# Nanobody designs against glutaredoxin-1

Target, glutaredoxin-1 from Enterobacteriaceae: MYTVIFGRAGCPQCARVKELAEKVSKTQDNFEWRYVDIHADGVTRAALEQAAGKPIETVPQIFVDQKHIGSFTEFDKFVRKQFGRIK

Starting nanobody, numbered sequentially along the chain: QLQLVESGGGLVQAGGSMRLSCAASGSTNNYMMGWHRQAPGKQRELVAAIIGGLTLYDDSVKGRFTISRDNTKNTVYLQMNSLKVEDTAVYYCARGKPSGSGRASYWGQGTQVTVSS

In silico complex, binder last:
């Protein structure tokens, strides 16, 4: 499975998502992930909204296998459901 | 050093189609690969990107352009349909920033696409 995290510099919730993804990747061989800084790579809100199929107002935004999961809360729930507790 | 080489550009009539190719000298797996364009007098802008099977498109090309990747050939494609004069630009292939801070993106030399009416 492949996880894409969209975020920006100076974003505490983006840091929380990256930390969680890093922890999962250390214990789960089938968990690949990448982080995209939307400003550095020129990713617009409109492009994210098209990909998600819904309005997007904030970062982080997480996609797993091309499906929009949401932000930190939704990703944390997804990880627990998929892999159980990760500490 | 990673090298990116674009090909497939040229002259095409409005309403026509063209496919650009970007051959990479190394792996494109697990990287954001993108097509950017720069029209005369304008800034370079992201046109389409692919990362982990997820595709992103600028509004001006949505529904007309398709980005794809062949990981076995380390090649990224941009299929351009229903071309407009406004699509005239130099198109650049890019590999996004590698993981870890401070590393630069890689860019190709560009290929000219000219759409005539």
């Amino acid at each position: 499975m492949y996880t894409v995290i969209f975020g920006r510099a100076g974003c505490p919730q983006c840091a929380r998502v990256k930390e969680l993804a890093e922890k999962v990747s250390k214990t789960q061989d089938n968990f690949e992930w990448r982080y995209v800084d939307i400003h550095a790579d020129g990713v617009t809100r409109a492009a994210l909204e098209q990909a998600a199929g819904k309005p997007i107002e904030t970062v982080p935004q997480i996609f797993v296998d091309q499906k929009h999961i949401g932000s930190f809360t939704e990703f944390d729930k997804f990880v627990r459901k998929q892999f159980g507790r990760i500490k | 050093q990673l090298q990116l080489v674009e090909s497939g550009g040229g002259l095409v009539q409005a309403g026509g189609s063209m496919r650009l190719s970007c051959a990479a000298s190394g792996s494109t797996n697990n990287y954001m690969m993108g097509w950017h364009r720069q029209a005369p007098g304008k800034q370079r802008e992201l046109v389409a990107a692919i990362i982990g099977g997820l595709t992103l498109y600028d509004d001006s090309v949505k529904g007309r352009f398709t980005i794809s990747r062949d990981n076995t050939k380390n090649t990224v494609y941009l299929q351009m349909n229903s071309l407009k004069v406004e699509d005239t630009a130099v198109y650049y292939c890019a590999r996004g920033k590698p993981s870890g801070s401070g590393r630069a993106s890689y860019w190709g030399q560009g290929t000219q696409v000219t759409v005539s009416s």

All structures and effects on binding described here came from computation, not measurement.

## CDR1, CDR2 and the target's sheet

Design 1 made the nanobody mutations Y31->E, L54->F and L56->Y. Y31 had no stable contact, L54 lay against target V4, F6, F63 and Q66, and L56 against target F6, V43 and A47. The set was predicted to diminish binding sharply. No reliable binding mode emerged; the larger rings may have crowded this mostly hydrophobic surface.

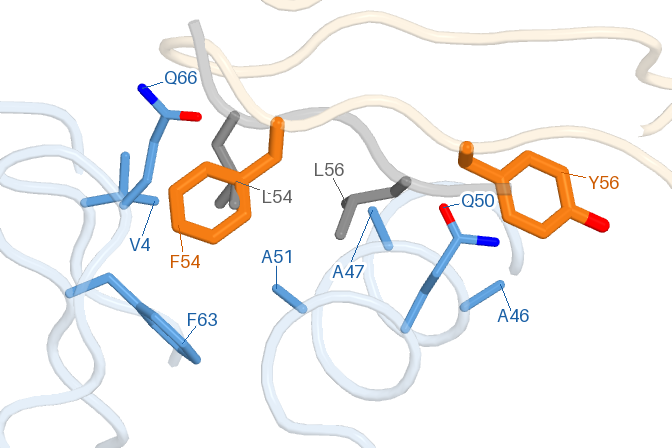
L54->F and L56->Y, with old side chains in gray, new ones in orange, and target residues including V4, A47 and F63 in blue. Throughout, dashed lines are the polar contacts of just the one model drawn; a bond that most other predictions lack is treated as absent in the text.

Design 2 introduced N30->G, L54->I and K97->I into the starting nanobody. N30 had touched target Y2 and R34, with a backbone hydrogen bond to the latter; L54 sat on the sheet, and K97 had no regular partner. The modelled interaction got much weaker. G30 made backbone bonds to both target residues, while I54 kept only target V4 and F63. These modest changes did not clearly explain the drop.

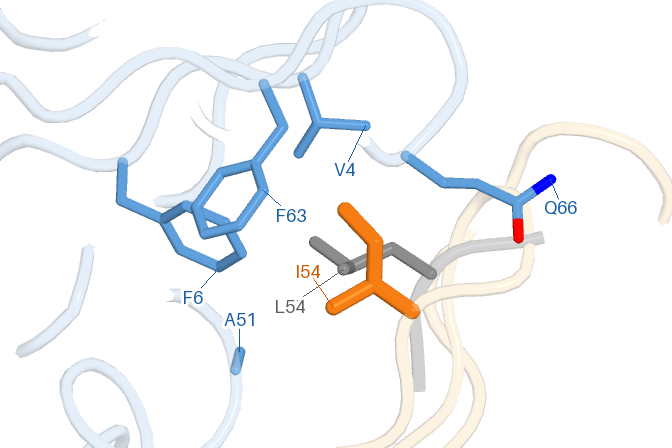
L54->I beside target V4, F6, F63 and Q66.

Design 3 combined N30->S with P98->D and R103->Y. Of the old residues, only N30 had engaged the target, at Y2 and R34. This design was expected to be a stronger binder and became the parent. S30 hydrogen-bonded to target E32 and made backbone bonds to Y2 and R34. D98 added a backbone bond to target R34, and Y103 reached target A40. Extra polar contacts and a larger role for CDR3 may both have helped.

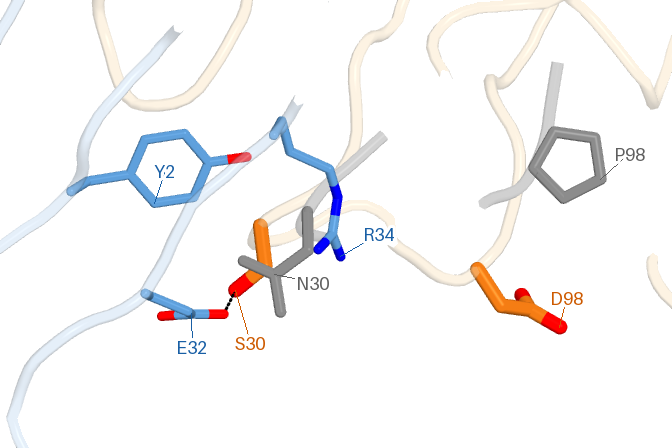
N30->S and P98->D with target Y2, E32 and R34.

Design 4 carried G52->M, Y57->L and G100->L. G52 had a backbone bond to target Q66, Y57 grazed target A47 and Q50, and G100 grazed target W33 and Y35. Predicted binding hardly moved, and the parent stayed. M52 spread over target Y2, V4, E32 and R34, L57 made a backbone bond to target Q50, and L100 met target W33. However, S30 lost its bonds to target Y2 and E32, possibly offsetting the gains.

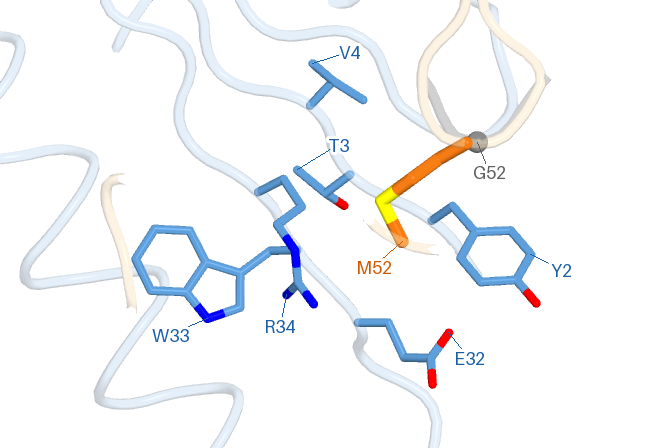
G52->M among target Y2, V4, E32 and R34.

## The hydrophobic patch and CDR3

Design 5 tried L54->D, G102->S and Y103->Q. L54 had covered the patch around target F63, G102 shared a backbone-to-backbone bond with target Y35, and Y103 touched target A40. The mutations were predicted to be very harmful. The nanobody could not be placed with confidence, perhaps because burying a carboxylate against nonpolar side chains is costly.

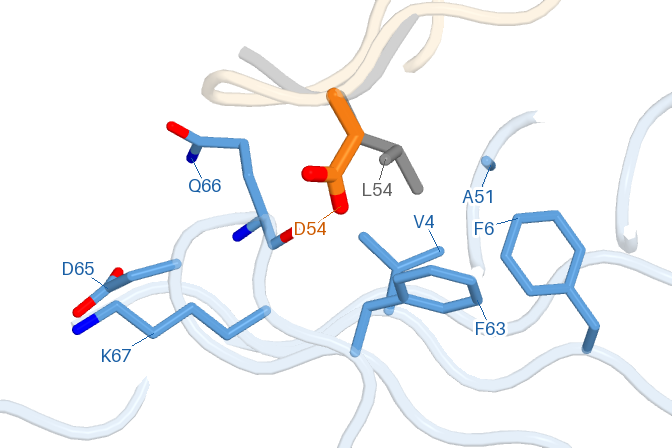
L54->D, laid onto the parent's pose, near target V4, F6 and F63.

Design 6 made I51->E, D98->Y and G102->A. I51 had rested on target Y2, V4, F6 and R34, while D98 and G102 had backbone bonds to target R34 and Y35, respectively. A far weaker binder was expected, and its placement was uncertain. Charge on the hydrophobic patch was again a plausible cause, although this design and the previous one also both replaced a glycine lying against the target backbone.

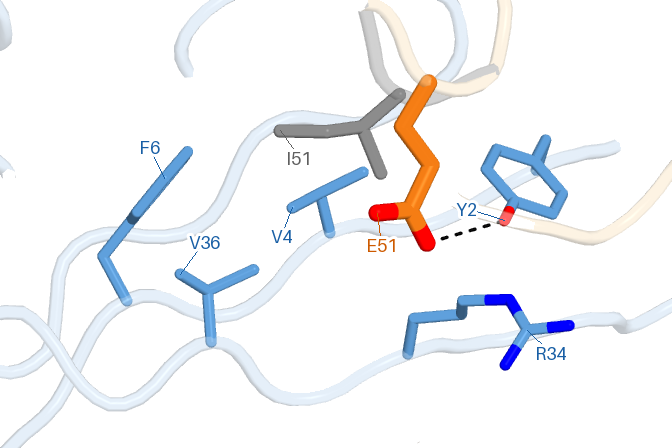
I51->E with target Y2, V4, F6 and R34.

Design 7 brought N29->S, G96->S and S105->I, all at positions without a lasting target contact. Together they were predicted to boost binding, and this became the parent. S96 hydrogen-bonded to target D41, I105 leaned on target A40 and D41, and S29 stayed free. Nearby, framework H36 reached target D41, and D98 gained a salt bridge to target K18 and contact with Y35. The benefit probably came from CDR3 settling more closely against the target.

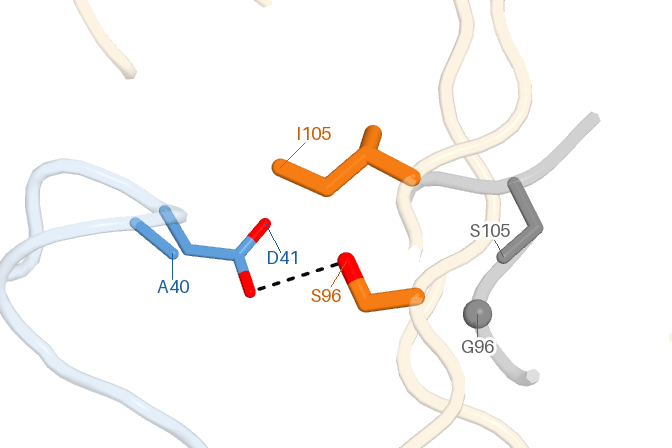
S105->I and G96->S beside target A40 and D41.

## Around target R34 and D41

Design 8 introduced S30->G, L56->Q and Y103->R. S30 had bonded to target Y2, E32 and R34, and L56 touched target F6 and V43. Y103 by now lay along target Y35, V36, D37, A40 and D41, hydrogen-bonding to D41 and the D37 backbone. The modelled interaction became far weaker, with no dependable pose. Glutamine may have suited the nonpolar site poorly, and arginine may not have matched the ring's fit despite the nearby acids.

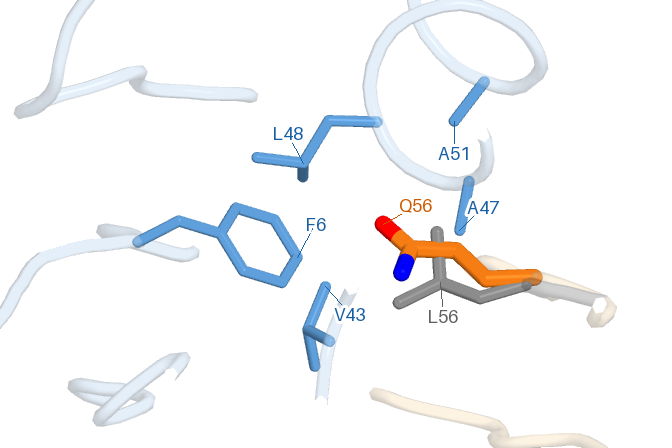
L56->Q, laid onto the parent's pose, near target F6, V43 and A47.

Design 9 combined Y31->D, M32->I and S99->D. Y31 had brushed target Y2 and R34, M32 contacted target V36 and D41, and S99 had no steady partner. The mutations were predicted to be harmless but were not kept. I32 held target V36 and traded D41 for R34. Neither aspartate engaged firmly, which probably made their charges easy to tolerate.

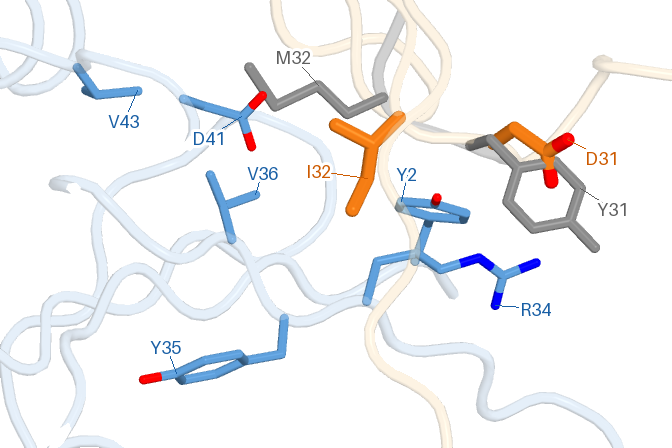
M32->I and Y31->D with target Y2, R34, V36 and D41.

Design 10 carried I51->M, T55->V and Y103->K. I51 had sat on target Y2 and V4, T55 skimmed target A51, and Y103 lined the target stretch from Y35 to D41. Predicted binding diminished greatly. No trustworthy pose remained to inspect, but lysine, like arginine, may have been a poor substitute for the tyrosine's ring and hydroxyl.

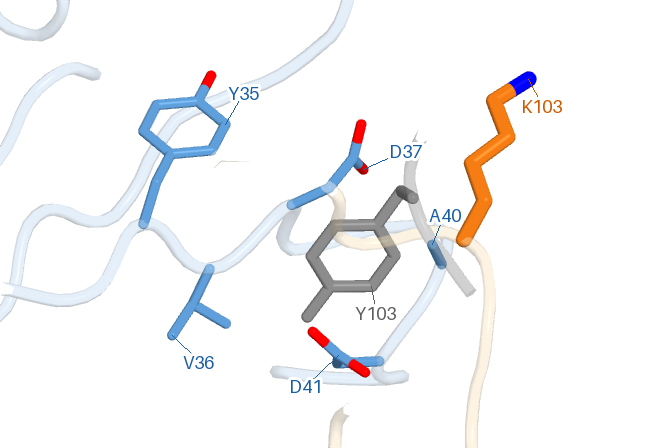
Y103->K alongside target Y35, D37, A40 and D41.

Design 11 made S30->Y, S96->A and Y103->V. S30's partners had included target E32, and both S96 and Y103 hydrogen-bonded to target D41. This was expected to be a much weaker binder. Y30 kept the backbone bonds and lay against target Y2 and E32, but A96 and V103 scarcely reached target D41. H36 and D98 lost contacts too, suggesting that the interactions in this region supported one another.

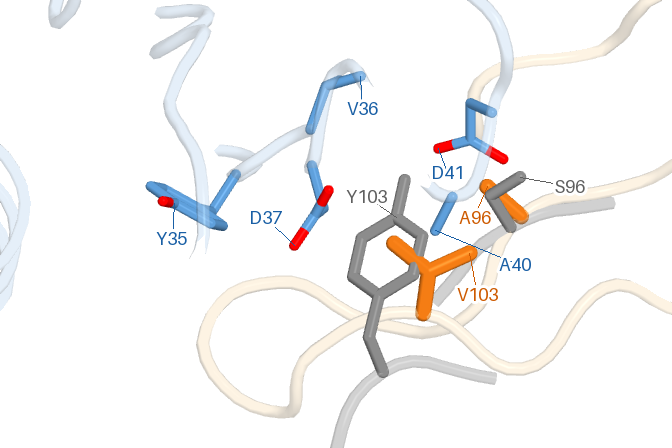
Y103->V and S96->A near target D37, A40 and D41.

Design 12 tried S30->G, Y31->D and I105->T. S30 had bonded to target Y2, E32 and R34, Y31 was only lightly engaged, and I105 rested on target A40 and D41. The modelled interaction was about as strong as before, so the parent was retained. G30 kept just the backbone bonds, D31 formed a salt bridge with target R34, and T105 hydrogen-bonded to target D41. The new polar contacts may have balanced those lost.

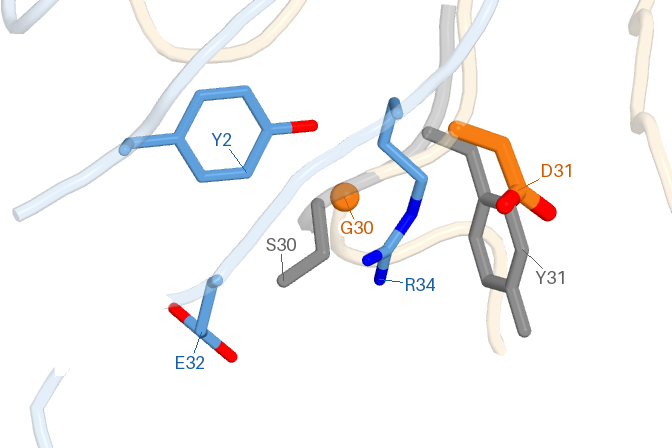
S30->G and Y31->D with target Y2, E32 and R34.

Design 13 introduced I51->L, D98->I and Y103->G. I51 had touched target Y2 and V4, D98 paired with target K18, and Y103 spanned target Y35 to D41. The combination was predicted to be strongly harmful. The pose shifted, and although L51 kept the sheet contacts, I98 disengaged and G103 only grazed target A40 and D41. Losing the CDR3 side chains seemed the likelier cause.

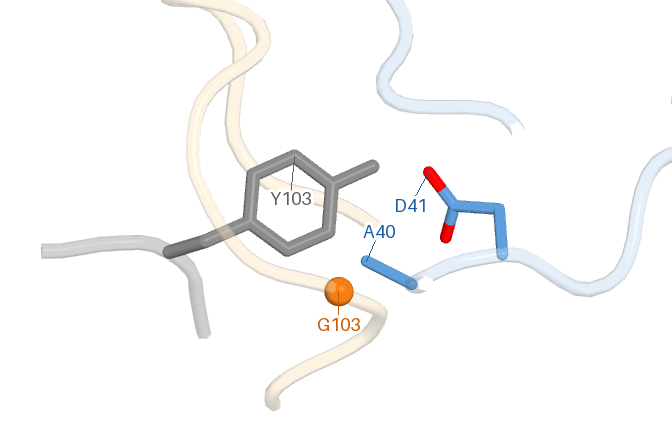
Y103->G near target A40 and D41, with the parent laid onto the new pose.

## Around target F6 and V43

Design 14 combined T55->M, L56->F and D98->V. T55 had skimmed target A51, L56 lay on target F6 and V43, and D98 met target K18 and Y35. The modelled interaction weakened greatly. M55 found no partner, F56 contacted target F6, A47, L48 and A51, and V98 kept only target Y35. The ring's wider contact apparently did not make up for the missing salt bridge and the loosening of nanobody H36 and Y103.

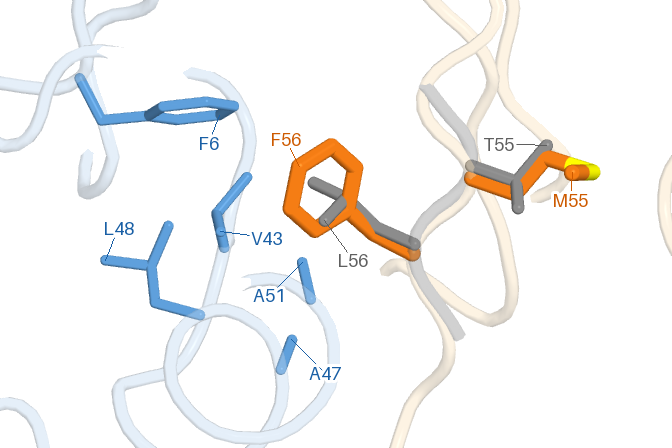
L56->F and T55->M beside target F6, V43, A47, L48 and A51.

Design 15 carried T28->I, M32->F and S99->D. Only M32 had been in steady contact, with target V36 and D41. No real change in binding was predicted, and the parent stood. I28 and D99 stayed free, while F32 also reached target V43 and I105 lost target D41. Position 32 appeared to have room for a ring without profiting from it.

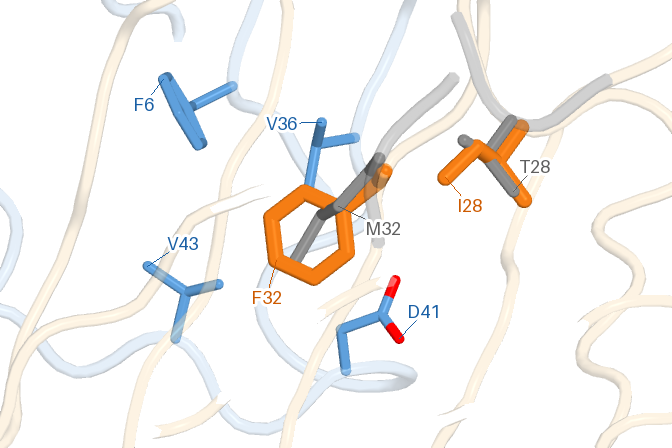
M32->F and T28->I with target V36, D41 and V43.

Design 16 made S30->G, M32->L and L54->I. S30 had bonded to target Y2, E32 and R34, M32 touched target V36 and D41, and L54 covered target F6, F63 and Q66. It was expected to bind about as well as the parent. G30 kept the backbone bonds, L32 kept methionine's partners, and I54 exchanged target F6 for V4. Since G30 and I54 also appeared in design 2, that earlier drop may have reflected K97->I or the different surrounding sequence.

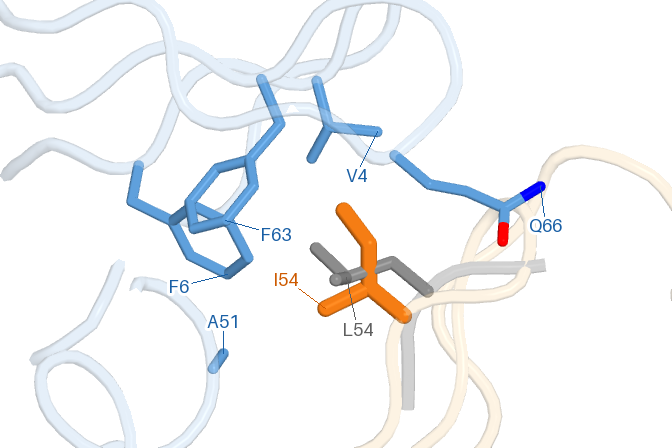
L54->I among target V4, F6, F63 and Q66.

## The whole interface

Design 7 was the best overall and was predicted to bind far more strongly than the starting nanobody. It carried N29->S, N30->S, G96->S, P98->D, R103->Y and S105->I.

Its sequence: QLQLVESGGGLVQAGGSMRLSCAASGSTSSYMMGWHRQAPGKQRELVAAIIGGLTLYDDSVKGRFTISRDNTKNTVYLQMNSLKVEDTAVYYCARSKDSGSGYAIYWGQGTQVTVSS

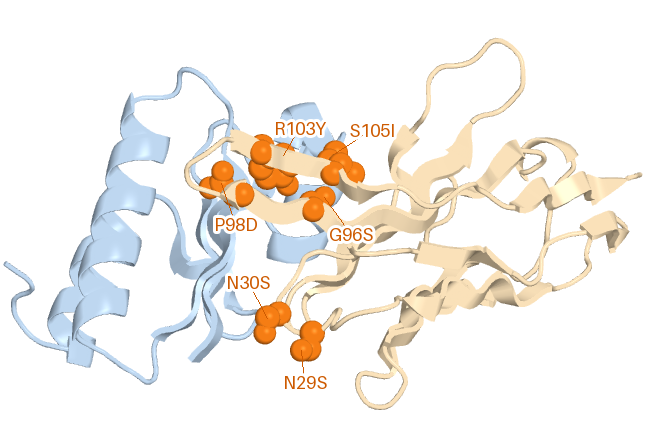
The final complex, with the target in pale blue, the nanobody in pale orange and side chains that differ from the start as orange spheres.

The predictions favored a CDR3 fitted along target Y35 to D41: tyrosine at nanobody position 103 for packing and hydrogen bonds, serine at 96 to bond with target D41, isoleucine or threonine at 105, and aspartate at 98 facing target K18. Every design that replaced Y103 or D98 fared much worse, though always alongside other mutations.

On the target's sheet, the predictions favored aliphatic CDR2 side chains, namely I51, L54 and L56. CDR1 was more permissive: position 30 kept its backbone bonds with serine or glycine, and position 32 accepted several hydrophobic residues. Although no mutation was tested alone, the models argued against acids at 51 or 54, aromatic rings at 54 or 56, glutamine at 56, replacing G102, and small or basic residues at 103.